# Fitting a minibinder to a loop-rich bacterial surface

How does a binder cover exposed aromatic rings while also satisfying the charged and polar groups between them? That is the problem posed by this site, built mostly from loops, on a bacterial endonuclease/exonuclease/phosphatase domain-containing protein. Every structure and outcome below is a computed prediction, and none rests on a binding measurement.

Target sequence: MSFSVMSLNLRFGFAEDGPNNWVHRRCAYEPLLAEFPRDFYAFQEVNDFQATYLAHLLPDYCYIGQRPSAPERWQNNLLFYHKRWRCVHQEHFYLSATPDIPSRFEGSHWPRQCTMGIFDNDYCQTVLVNTHFDFDAEVQIRSARLIRERLRKHTAVGPIVIMGDFNSTPDSGCFAEFTTAKNDGCPTFCNAFSPPFIGTHHKFTGINGGAAIDWILYRGKLIVEHACVITRRFAERYPSDHYPVIAGFSCFSD

The starting minibinder, 83 residues long: SDEEFIKRLAKEFIERLKKEHGDEVEVPFDDEFEESLVKFFANMYKHIDSLEELAKFIRDNFEEVMYFFLQDLYYKLGLIPYS

The two are predicted to dock like this:
């Protein structure tokens, strides 16, 4: 049994990026998605009109992560899933001391969010997380702790995959928060990628010298079959100022 | 005109920003700031059906629009490492 994932910060559609404005680069998405069909797509910085465009390209998918109280046209962290999976549970919460209402941690420049779902395909269940961290290091550590605490009750479900834009590198405190065993009943994660890390924030330049701030972390009885940073253009455009990151997993049993 | 409407909207936004959040803004409220905001609103308008709807969206979501604009502006100016 296997499944595959992609994470991509889309660069929100309202951003003023000149030649790289959404309307000019969205054409990259059809060939990108056709070449890399995934079971799950984790997208960050998704405005509603970007979600509509992607849903049009992905007719065999559903998605979660639209905030119930979000302003129309606002950006969200969306998890798209192929219809061969059923979403049997979903959560959305703010990365804050009061996660169930609009709020932020002290020091966070803006409210940040996390989308979590449990998916079933009649053979297995898996937990998927899509998030987008602030860039303040202490806020990042507190955000990682909150996510790990929220995942405590789901460790018996099956494998867990955490994806997103963490705005930090694998040598950060928040990476250590996810990956270092703490004997606290919360899950501990592995990186799908191995060093040396390819940078994922190319700023529309196509240069690999940027920071590796987009991660795919996993836990459970999984083998990483592949993990790649997709550094190419599609339809002569970069899809985003971030590179897509992908991984494929196979499940194993005792 | 659409351009004049957007410029007026940007000036109104800046006046509210100064009053409510002026101590939090790390850059001067100069002509370059206003021009950046006008461009930001003009791009938003490409995705919104009317100028009236744009003004309503910005008014109803003032702090969210402010945070997106400032974070993106600071990032482009090199004042923060990520957005």

Each step makes a substitution in the running best, which is initially the starting design. A substitution is carried forward only if it ranks higher.

## Helices 2, 3 and 4

Step 1. Is the E53H variant at least as good as the running best?

Result: Yes, it is predicted to match it. Neither glutamate nor histidine at this helix 3 position holds a steady contact with the target. Binder F57 loses target W74 and binder N61 loses target P71, at no evident cost.

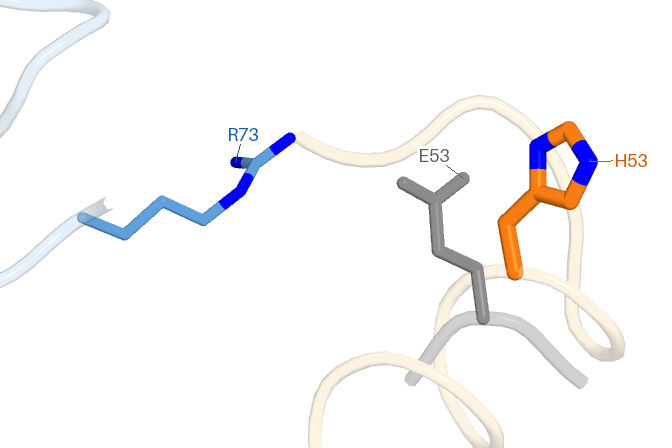
E53H, with the old side chain in gray, the new one in orange and target R73 in blue. In every panel, a dashed line is a polar contact in that particular model; the discussion ignores those that don't recur across predictions.

Step 2. Where does N43W stand relative to the running best?

Result: Level with it in the prediction. From helix 2, both side chains hydrogen-bond to the backbone of target F14 and A15. Tryptophan trades a hydrogen bond to target N21 for packing against E16 and N21, which may be a roughly even exchange.

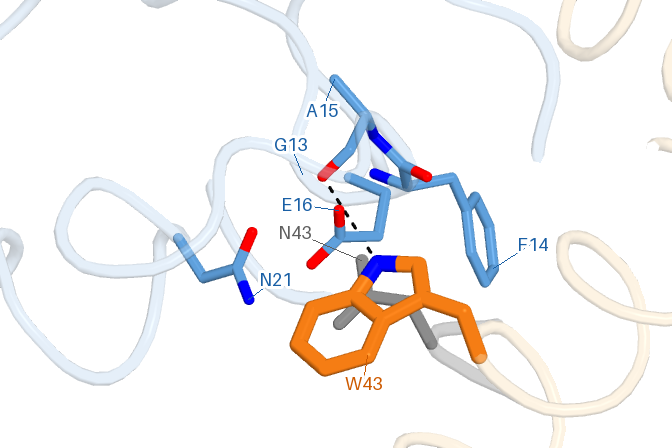
N43W beside target G13, F14, A15, E16 and N21.

Step 3. Were the binder to carry E53D, how would it fare?

Result: Likely on par with the running best. The shorter acid also finds no lasting partner on the target. Together with E53H, this suggests that position 53 contributes little to the interface.

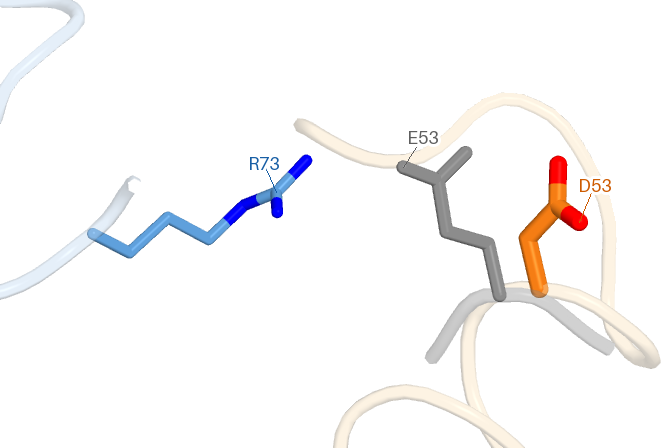
E53D, shown with target R73.

Step 4. Does Q71L make binding tighter, looser or the same?

Result: Much looser, by prediction. The helix 4 glutamine rests against target W110, whereas the leucine variant cannot be placed reliably on the target. Losing the polar amide may be the cause, but there are no dependable new contacts to confirm it.

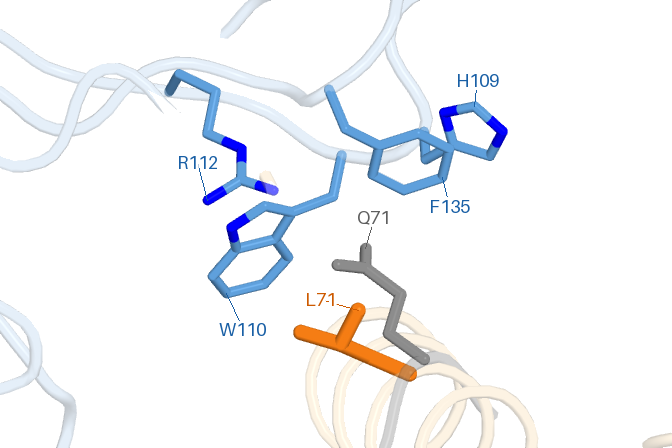
Q71L laid onto the earlier design's pose, with target H109, W110, R112 and F135.

## The tail and the helix ends

Step 5. Does I80M clear the bar set by the running best?

Result: Yes, though it is only expected to equal it. In the binder's C-terminal tail, isoleucine touches target F135, and methionine reaches target H109 and W110 as well. The wider reach brings no clear advantage, so I80 stays.

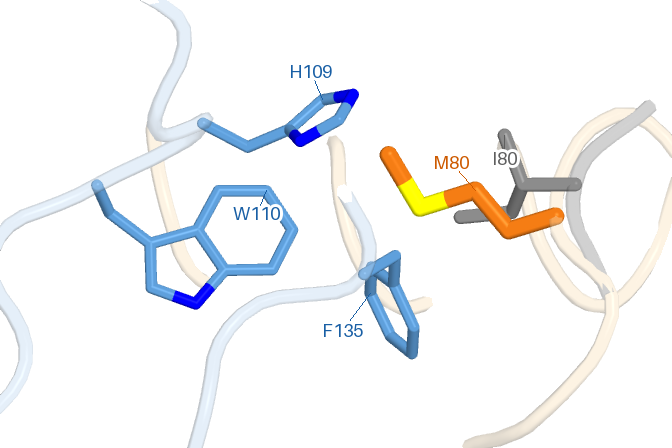
I80M among target H109, W110 and F135.

Step 6. How does H47R place against the running best?

Result: Behind it, as modelled. The helix 2 histidine lies against target F14 and F49, while arginine keeps only F49. A compact ring probably suits this aromatic pair better than a long, charged chain does.

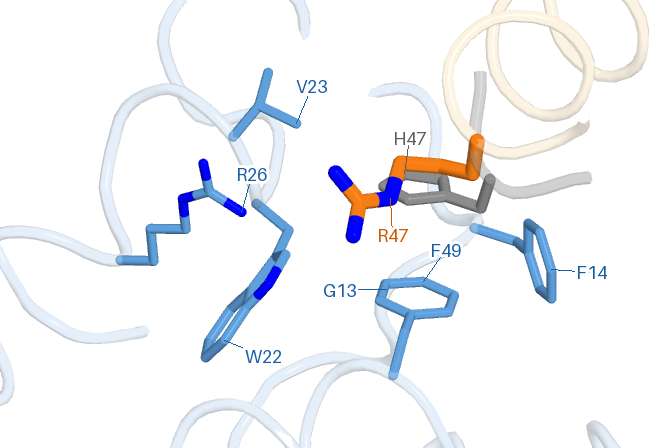
H47R with target residues including F14, W22 and F49.

Step 7. How would the binder do with K76R?

Result: Probably as well as the running best. From helix 4, either residue forms a salt bridge with target D17, hydrogen-bonds to the backbone of target E16 and sits near the like charge of target R11. The local chemistry hardly changes.

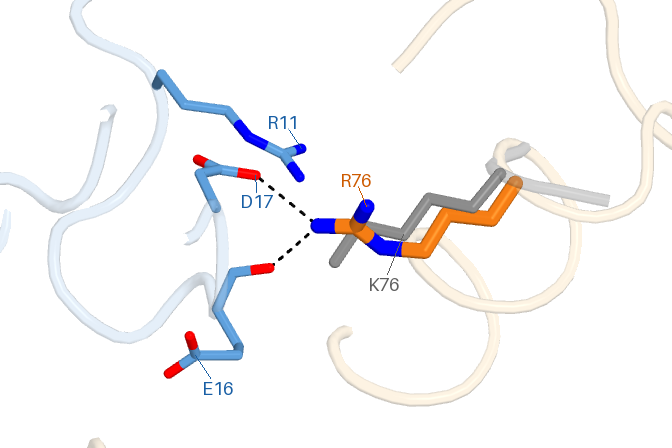
K76R beside target R11, E16 and D17.

Step 8. What is the verdict on Y82I: tighter, looser or the same?

Result: Looser binding is predicted. The tail's tyrosine spans target N167, A211 and I213, and isoleucine loses A211. The smaller, branched side chain seems unable to cover the patch as fully.

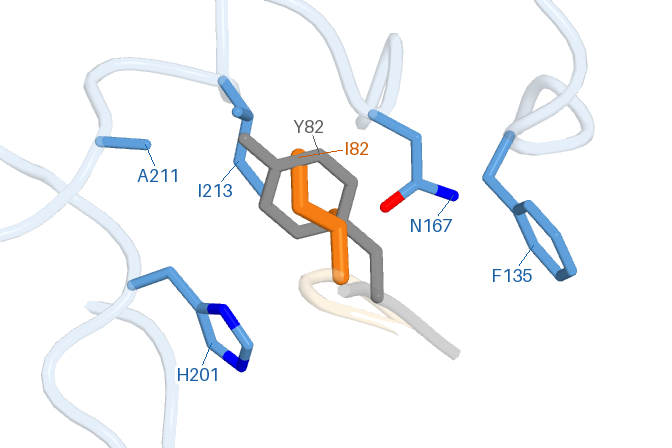
Y82I with target F135, N167, H201, A211 and I213.

## Around the target's aromatic loops

Step 9. Does E64Y at least measure up to the running best?

Result: Yes, and it is predicted to surpass it. The helix 4 glutamate touches target W74, while tyrosine lies against both P71 and W74. An aromatic ring plausibly suits these two rings better than an acid does. Although binder Q71 loses its contact with target W110, E64Y is carried forward.

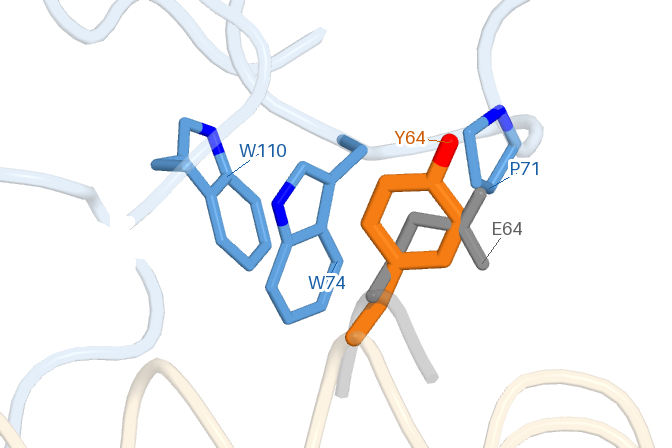
E64Y beside target P71, W74 and W110.

Step 10. Where does N61D stand against the running best, which now carries Y64?

Result: The two are computed to be level. Asparagine and aspartate have similar shapes, and both touch target P71 from this binder loop. The added charge appears to matter little.

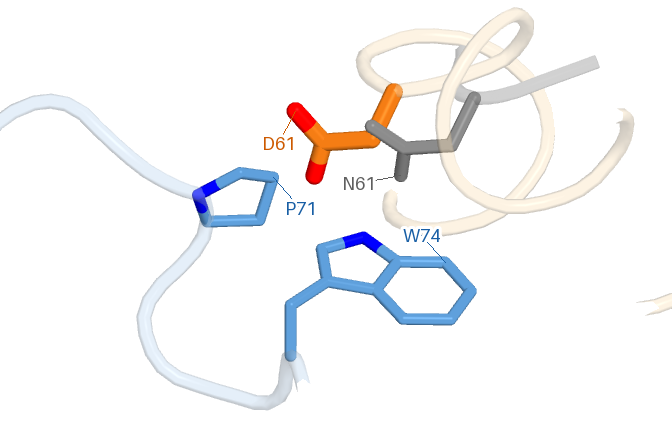
N61D with target P71 and W74.

Step 11. Were the binder to carry K46D, how would it compare?

Result: Likely worse than the running best. The helix 2 lysine only grazes target N21, V23 and H24, and aspartate makes no steady contact. Such faint contacts explain little, though a negative charge or a shorter reach may be unfavorable here.

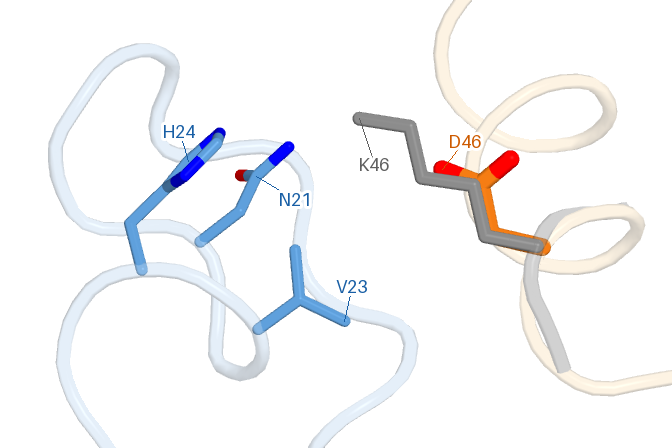
K46D, shown with target N21, V23 and H24.

Step 12. Is binding tighter, looser or unchanged with F68D?

Result: Tighter, according to the prediction. On helix 4, phenylalanine nestles against target F12, A15 and W74. Aspartate still touches target F12 and makes hydrogen bonds to target N47, W74 and Q75, while binder Y67 and Q71 gain contacts with target W74 and F12, respectively.

The likely lesson is that a site lined with aromatic rings can also offer hydrogen-bond donors, which a carboxylate satisfies far better than a phenyl ring. F68D joins E64Y in the running best.

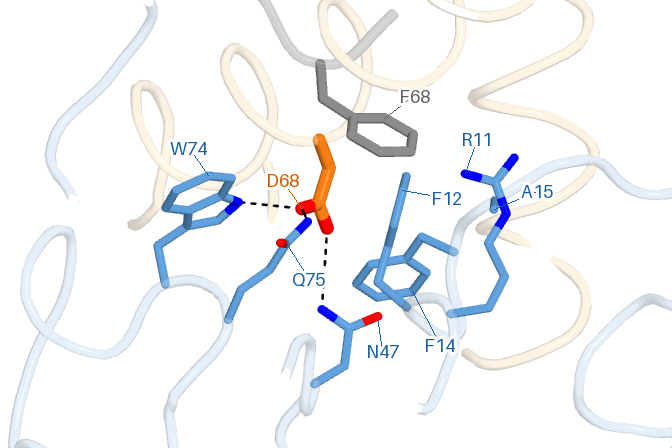
F68D among target residues including F12, A15, N47, W74 and Q75.

Step 13. Is F57Y at least the equal of the running best?

Result: Yes, and it is expected to exceed it. The helix 3 phenylalanine contacts target F14, whereas tyrosine settles against target P71 and R73. Its hydroxyl may suit the more polar surroundings of the arginine, although no hydrogen bond is seen. F57Y is carried forward with E64Y/F68D.

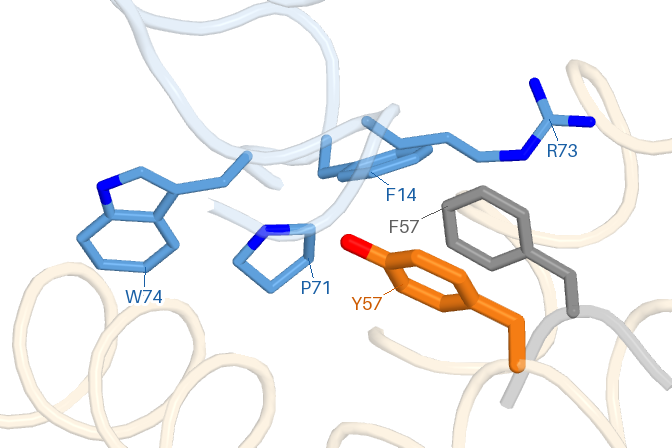
F57Y with target F14, P71, R73 and W74.

## The faces of helices 2 and 3

Step 14. Where does K46R fall relative to the running best?

Result: Level with it, as modelled. Lysine now just brushes target N21, and arginine lightly brushes target N21, V23 and H24. Set beside K46D, this hints that a long, positive side chain is preferred, with either one serving.

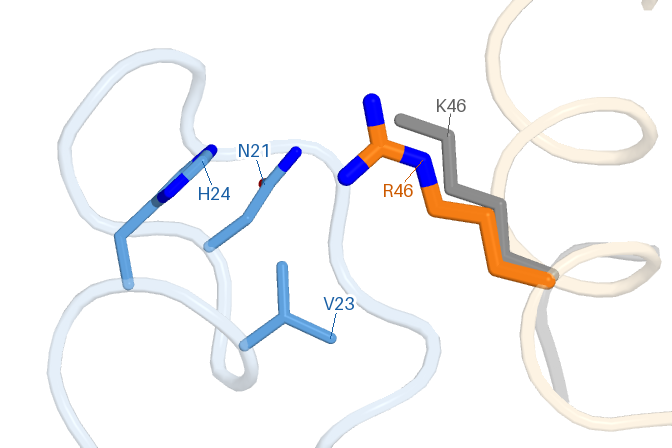
K46R beside target N21, V23 and H24.

Step 15. How would a binder carrying F40M fare?

Result: Probably worse than the running best. The helix 2 phenylalanine lies against target F12 and F14, and methionine retains only F12. Binder Y57 picks up target F14, but binder Q71, D72 and S83 each lose a contact. A flexible chain appears to be a poor replacement for a ring that bridges two others.

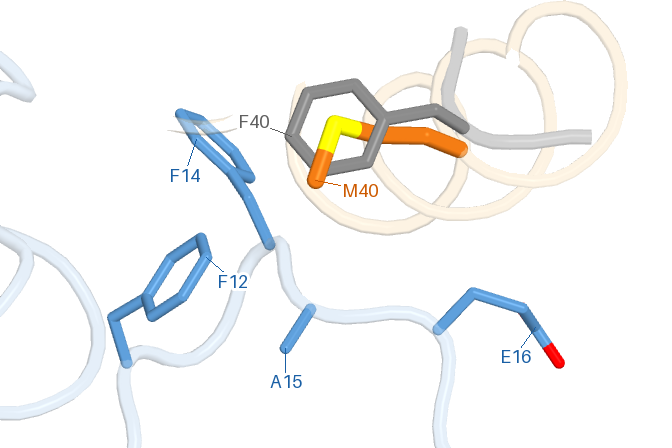
F40M with target F12, F14, A15 and E16.

Step 16. Does N61H tighten binding, loosen it or leave it the same?

Result: Predicted binding is about the same. Histidine touches target P71, just as asparagine and aspartate do, so this loop position seems tolerant of different polar residues.

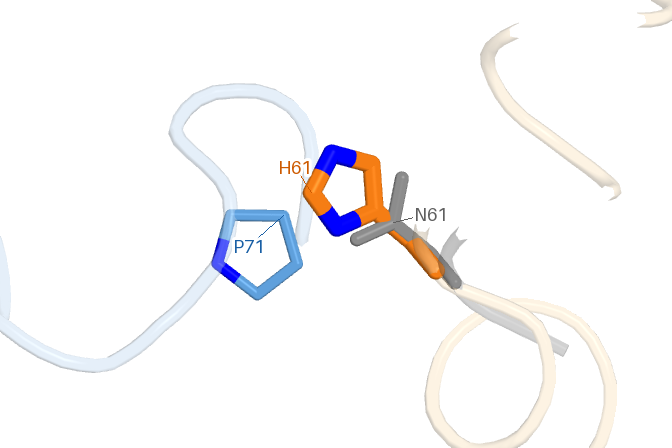
N61H beside target P71.

Step 17. Does Y57Q meet the standard of the running best?

Result: No, it is predicted to fall short. Glutamine keeps neither of tyrosine's contacts with target P71 and R73, and binder I48 also loses R73. Since phenylalanine and tyrosine both engage the target from here, the ring probably supplies the necessary bulk.

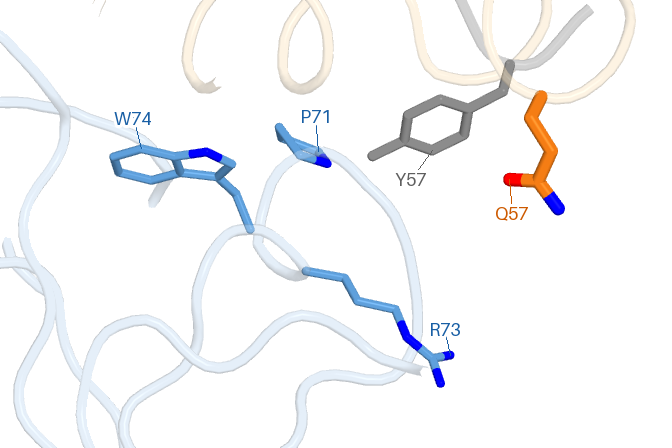
Y57Q with target P71, R73 and W74.

## The whole interface

The best design overall carries F57Y/E64Y/F68D and ranks far above the start in the predictions.

Its sequence: SDEEFIKRLAKEFIERLKKEHGDEVEVPFDDEFEESLVKFFANMYKHIDSLEELAKYIRDNFEYVMYDFLQDLYYKLGLIPYS

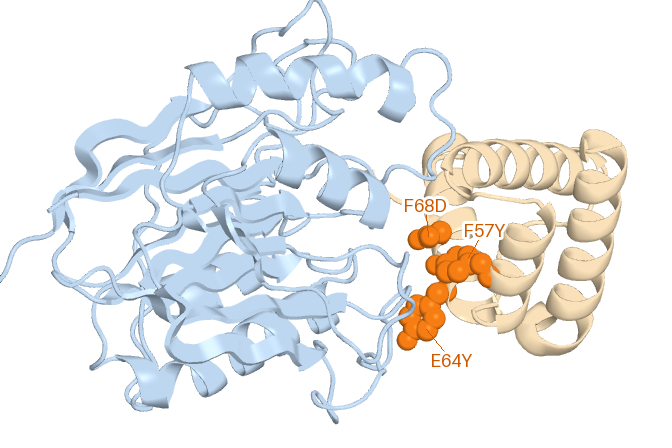
The final complex, with the target in pale blue, the binder in pale orange and the side chains that differ from the start as orange spheres.

What does this target want from a binder? The predictions favor rings against its exposed rings. Binder F40 meets target F12 and F14, H47 meets target F14 and F49, Y57 meets target P71 and R73, and Y64 meets target P71 and W74. In the tail, the broad side chain of Y82 covers target N167, A211 and I213.

Between these patches, they favor polar side chains on helix 4. In the final model, binder D68 hydrogen-bonds to target Q75, and binder Q71 to target E45 and Q75. Binder D72 forms a salt bridge with target R11, though no step tests it.

The substitutions tried at binder positions 43, 53, 61, 76 and 80 make little predicted difference, even when they add contacts. Lysine and arginine both serve at position 46. What the predictions disfavor is aspartate at 46, loss of the ring at 40, 47, 57 or 82, and above all leucine in place of the glutamine at 71.